Designing a minibinder against cytochrome c-551

How does a small helical protein grip a surface made largely of loops? This site on cytochrome c-551 from Pseudomonas aeruginosa mixes prolines and other nonpolar side chains with polar groups, so a binder must cover the greasy patches while compensating any polar atom it shields from water.

The target: EDPEVLFKNKGCVACHAIDTKMVGPAYKDVAAKFAGQAGAEAELAQRIKNGSQGVWGPIPMPPNAVSDDEAQTLAKWVLSQK

The starting binder, with three helices: RTFREIQDEAAADVTSAREARAFFRRLYAKLEAVRRMAAAQGDPELEAFVREAQRELLRVRRRQLRRFQ

This is the structural model for those sequences.
């Protein structure tokens, strides 16, 4: 599945951009935070599916209606951003 | 890049008013979920920030729907 299509169709673009902080962090900043960390893809996929609170400041990310495969696809794509 | 420019870009491949309304409905619902979480945390400044983002999204929606008039 195309991660950019998922990004738009799952509503991630309401809060995220690749290069600019919005309601949520820019994806390049997420990738930089996890650079070189083992298990980063799995951790990010879990946060995408189940939501996240407190990691990037006070703004929470709600759970997303994605399958495990979709969450992994998005996580890999986010971690590939520079 | 501004919020407006990012959302205009995201909506560029939408081909009908119906598709545009569905797209913006999904995005608004996502922001509403964040707003509800902010309200539950008792953070009125965060809630106001998210409401401002929701208002901007509706301005973008109005602009994009004009493409189909």
């Amino acid at each position: 599945e195309d991660p950019e299509v998922l990004f738009k169709n799952k509503g991630c673009v309401a809060c995220h951009a690749i290069d600019t902080k919005m309601v949520g962090p820019a994806y390049k900043d997420v990738a930089a935070k996890f650079a070189g960390q083992a298990g980063a893809e799995a951790e990010l996929a879990q946060r995408i599916k189940n939501g996240s609170q407190g990691v990037w400041g006070p703004i929470p990310m709600p759970p997303n209606a994605v399958s495990d495969d979709e969450a992994q696809t998005l996580a890999k794509w986010v971690l590939s951003q520079k | 890049r501004t919020f407006r420019e990012i959302q205009d870009e995201a909506a560029a491949d939408v081909t009908s008013a119906r598709e545009a309304r569905a797209f913006f409905r999904r995005l608004y619902a996502k922001l509403e979920a964040v707003r509800r979480m902010a309200a539950a945390q008792g953070d009125p400044e965060l809630e106001a920030f998210v409401r401002e983002a929701q208002r901007e999204l509706l301005r973008v929606r109005r602009r994009q729907l004009r493409r189909f008039q």

All structures and binding outcomes here come from computation, not from experiment.

Problem. What happens when the binder's loop aspartate loses its charge through D13->A?

Solution. Predicted binding is about unchanged, and the starting design remains the current lead. The salt bridge to target K8 disappears, while binder Q41 gains a hydrogen bond to target Q53. Either the bridge is worth little or the new bond offsets it.

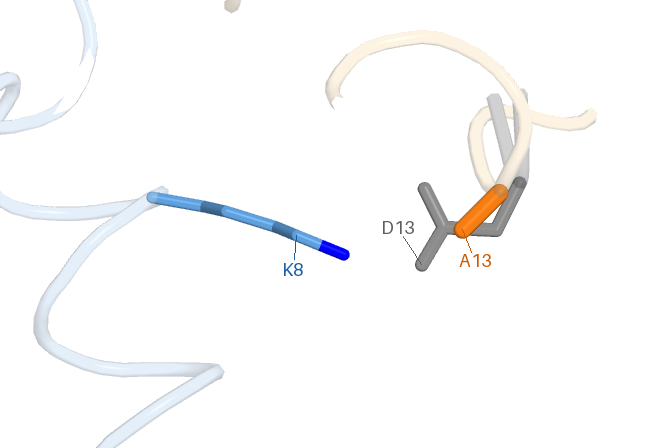
D13->A beside target K8, with the old side chain gray, the new one orange and target residues blue. Here and below, any dashes link polar atoms that lie close in one sampled model; the discussion ignores those that don't recur across predictions.

Problem. How does the binder fare with F3->A in helix 1 and K30->T in helix 2?

Solution. The calculation disfavors the pair. In the current lead, F3 rests on target M22, and K30 lies against target G11 and hydrogen-bonds to N64. Shorter side chains probably cannot reach these partners, but the design has no reliable placement, and neither mutation can be blamed alone.

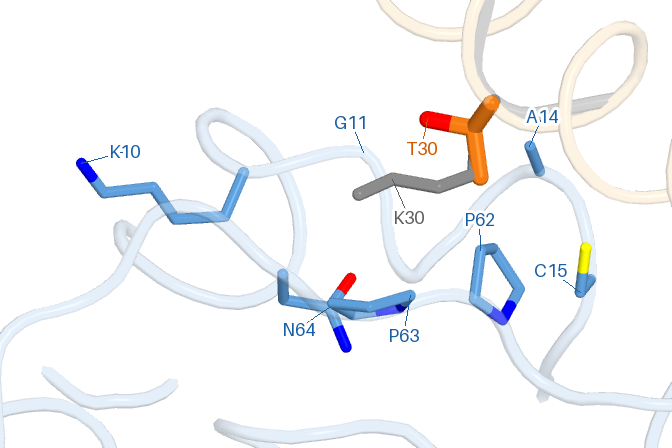
K30->T near target G11, A14 and N64.

Problem. What about R1->K at the binder's tip, with Q7->V and A10->L in helix 1?

Solution. This is a far poorer predicted binder. R1 originally pairs with target D19, Q7 hydrogen-bonds to the backbone of target V13, and A10 sits against that same valine. The new arrangement is uncertain, but a valine side chain cannot hydrogen-bond, and leucine may crowd the space alanine occupies.

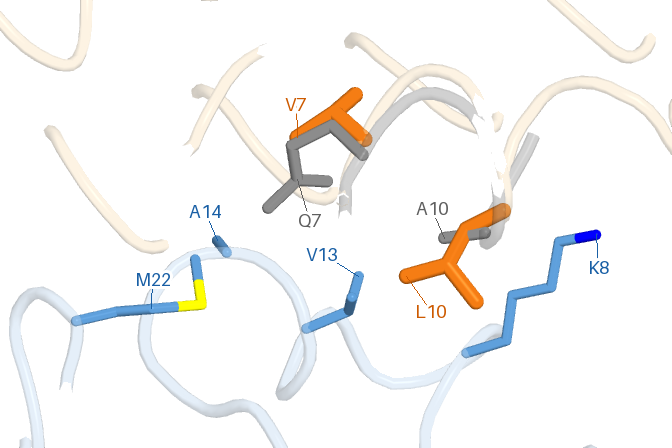
A10->L and Q7->V near target K8, V13 and A14.

Problem. Suppose we trim helix 1 with I6->V and Q7->G, and helix 2 with Q41->T. What follows?

Solution. The mutations are predicted to weaken binding. V6 keeps target A17 and M22 but no longer reaches T20, glycine gives up the bond to target V13, and T41 only grazes target Q53. Binder A10 and R26 also release target V13 and N9, respectively, so the cost may be widely spread.

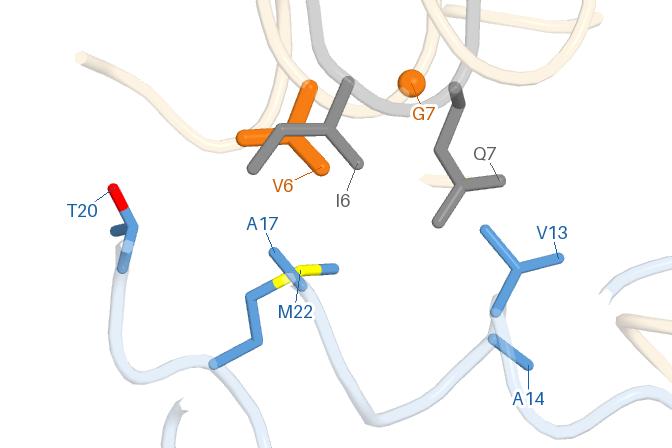
I6->V and Q7->G near target V13, A17, T20 and M22.

Problem. What do A10->E in helix 1 and M37->F in helix 2 do together?

Solution. They are computed to be unfavorable, and no dependable complex emerges. Glutamate would bring charge beside nonpolar target V13, while a rigid ring may fit target P60, M61 and P62 less well than flexible methionine does. Either could be responsible.

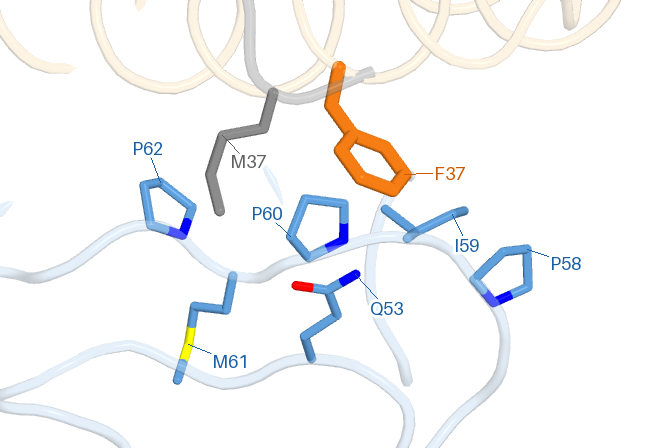
M37->F beside target P60, M61 and P62.

Problem. With one mutation in each helix, I6->H, Q41->N and V50->L, which way does the prediction move?

Solution. The design is favored by the calculation and becomes the current lead. Isoleucine only leans on target A17, T20 and M22. Histidine keeps A17 and M22, adds V13, and hydrogen-bonds to the backbone of target V13 and H16. Binder Q7 also gains a bond to the backbone of target A14. N41 and L50 merely brush target Q53 and V23, so histidine seems the likeliest contributor, although this design does not isolate it.

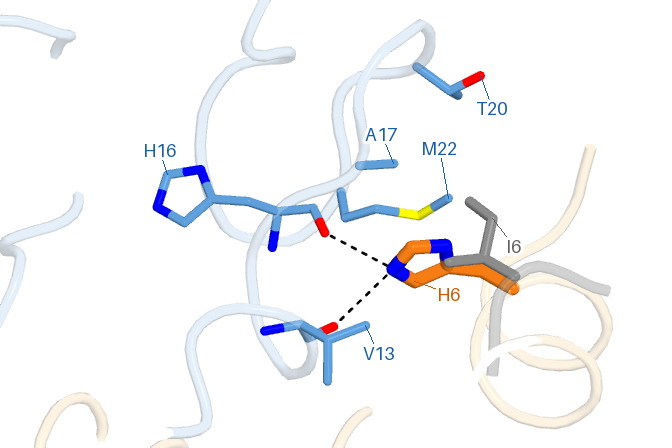
I6->H among target V13, H16, A17 and M22.

Problem. Now take F3->T in helix 1, with F23->Q and M37->F in helix 2. What do you expect?

Solution. Binding is predicted to weaken greatly. F3 and F23 had covered target M22 and V13, nonpolar partners that polar replacements probably suit poorly. M37, which lay along target Q53, P60 and P62, changes too. With no trustworthy model of the complex, the causes stay entangled.

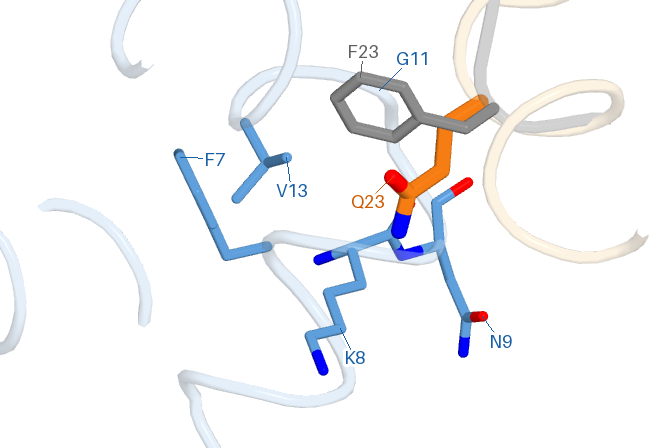
F23->Q near target N9, G11 and V13, with the old binder laid onto the new pose.

Problem. What does L46->S, a small polar residue for a large nonpolar one, do in helix 3?

Solution. It yields a far better predicted binder, which takes over as the current lead. Leucine presses on target I59, whereas serine only skims P58 and I59. Binder F49 gains contact with I59, and K30 now meets target A14 and bonds to the backbone of target K10. Removing bulk may let the whole binder settle more comfortably.

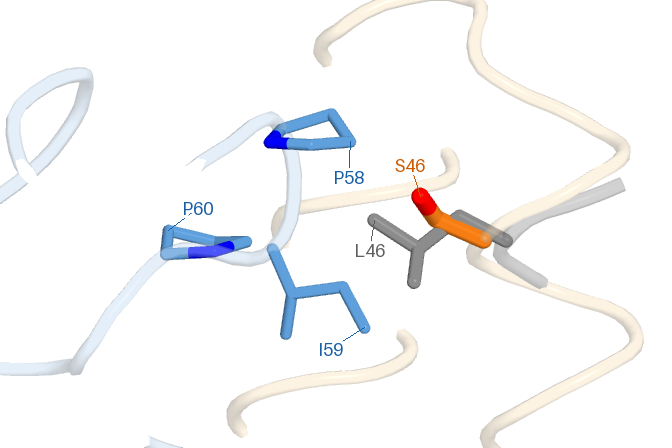
L46->S beside target P58, I59 and P60.

Problem. And S46->D at the same position?

Solution. Aspartate is disfavored by the calculation, so serine stays. Like leucine, D46 rests against target I59. K30 loses its newly gained contacts, and binder V34 leaves target P60. This suggests that anything much larger than serine props the binder away, with charge a possible further cost.

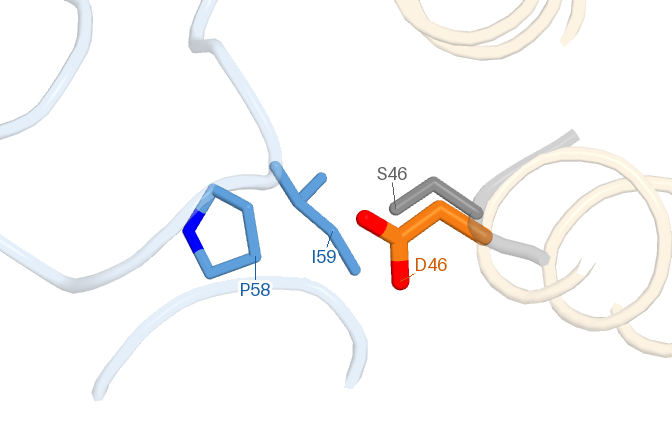
S46->D beside target P58 and I59.

Problem. How does helix 1 respond to the nonpolar pair H6->I and Q7->M?

Solution. The result is a poorer predicted binder. I6 touches target A17, T20 and M22, and M7 touches V13, but the hydrogen bonds from these positions to the backbone of target V13, A14 and H16 vanish. Nonpolar contact apparently cannot replace them, even with binder R1 regaining its salt bridge to target D19.

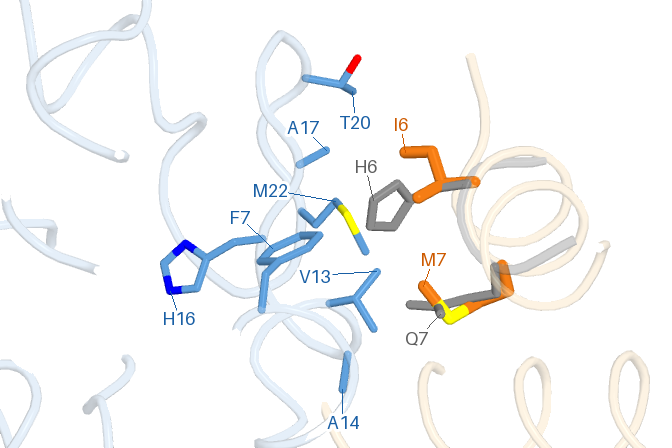
H6->I and Q7->M near target V13, A14, H16 and M22.

Problem. What if H6->I comes instead with D43->N in a binder loop and S46->L?

Solution. The calculation strongly disfavors this design. Histidine's backbone bonds go, leucine again presses on target I59, and binder Q7, A10 and K30 lose bonds to target A14, K8 and K10, respectively. Position 43 hardly reaches target P58 either way, so the two reversions are the likelier causes.

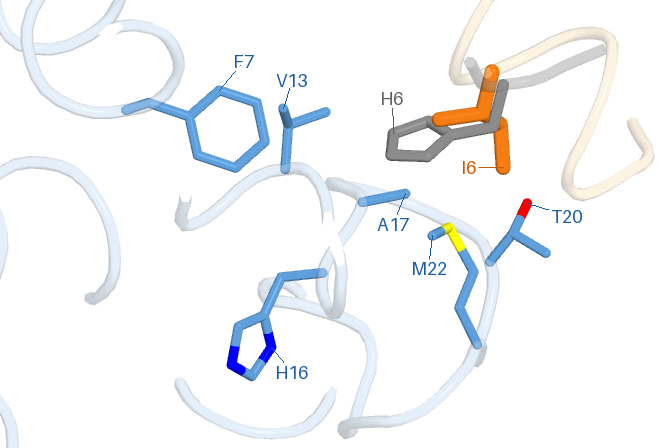
H6->I near target V13, H16, A17 and T20.

Problem. What is the effect of H6->N alone, exchanging one hydrogen-bonding side chain for another?

Solution. It is computed to be highly unfavorable. Asparagine contacts only target M22, making no bond to the backbone of V13 or H16, and binder Q7 and A10 lose their bonds to target A14 and K8. This isolates position 6 and suggests that polarity is insufficient without the reach and shape of histidine's ring.

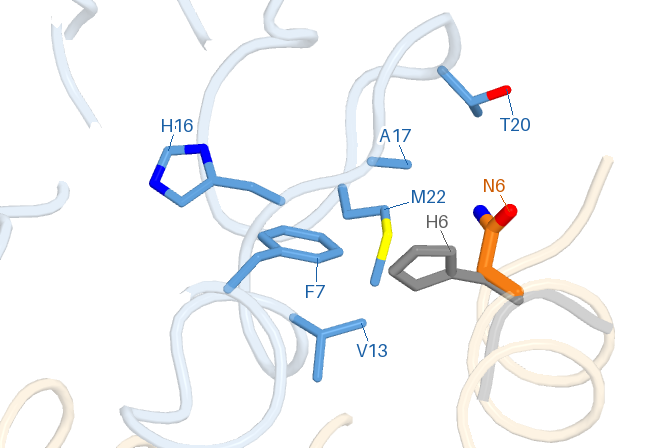
H6->N near target V13, H16 and M22.

Problem. How about H6->S together with N41->Q in helix 2?

Solution. Predicted binding falls sharply. Position 41 hydrogen-bonds to target Q53 with either amide, which points to serine as the probable cause. Like asparagine, it retains only target M22. Binder Q7 loses its bond to target A14, and K30 lets go of target K10 and A14.

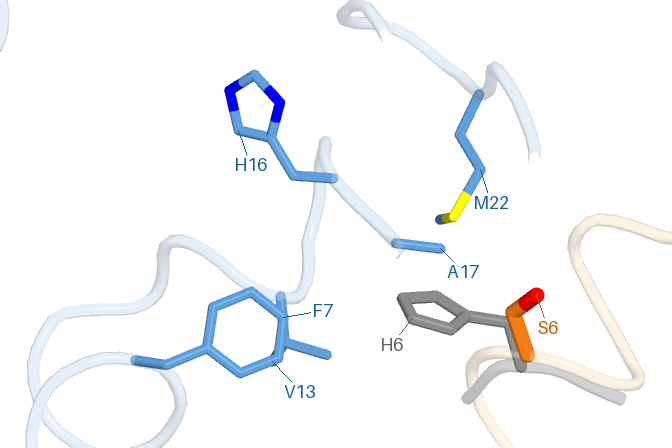
H6->S near target V13, H16 and M22.

Problem. What comes of two long, positive side chains, A33->R in helix 2 and A53->K in helix 3?

Solution. They are predicted to strengthen binding slightly, giving a new current lead. A33 had nestled against target P62, whereas R33 only grazes P62 and P63. Position 53 remains at the fringe of target V23. Binder A10, R26 and N41 lose contacts with target V13, N9 and Q53, respectively, so the contacts do not explain this small gain.

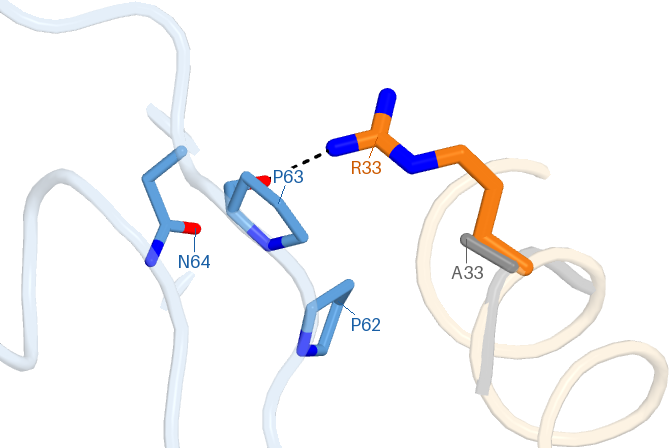
A33->R beside target P62, P63 and N64.

This design is the best overall, and a far better predicted binder than the start. It carries I6->H, A33->R, Q41->N, L46->S, V50->L and A53->K.

Its sequence: RTFREHQDEAAADVTSAREARAFFRRLYAKLERVRRMAAANGDPESEAFLREKQRELLRVRRRQLRRFQ

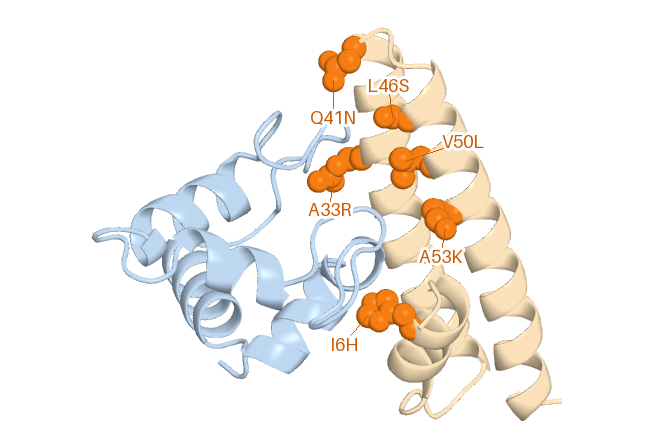
The final complex, with the target pale blue, the binder pale orange and side chains that differ from the start as orange spheres.

What, then, does this target want? The predictions favor hydrogen bonds to its backbone: binder H6 to target V13 and H16, Q7 to V13 and A14, and K30 to K10, with that long binder lysine also reaching target N64. Around these they favor nonpolar cover, with binder F3 on target M22, F23 on V13, L27 and L31 on A14, V34 and M37 on P62, and F49 and L50 on V23 and I59, although none of these is tested singly.

The clearest predicted preferences are histidine at binder position 6, rather than a shorter polar or purely nonpolar residue, and small, neutral serine at 46, rather than leucine or aspartate. Combined mutations warn, less certainly, against replacing Q7 or K30, enlarging A10, removing the rings at 3 and 23, or adding one at 37. The salt bridge from binder D13 appears dispensable.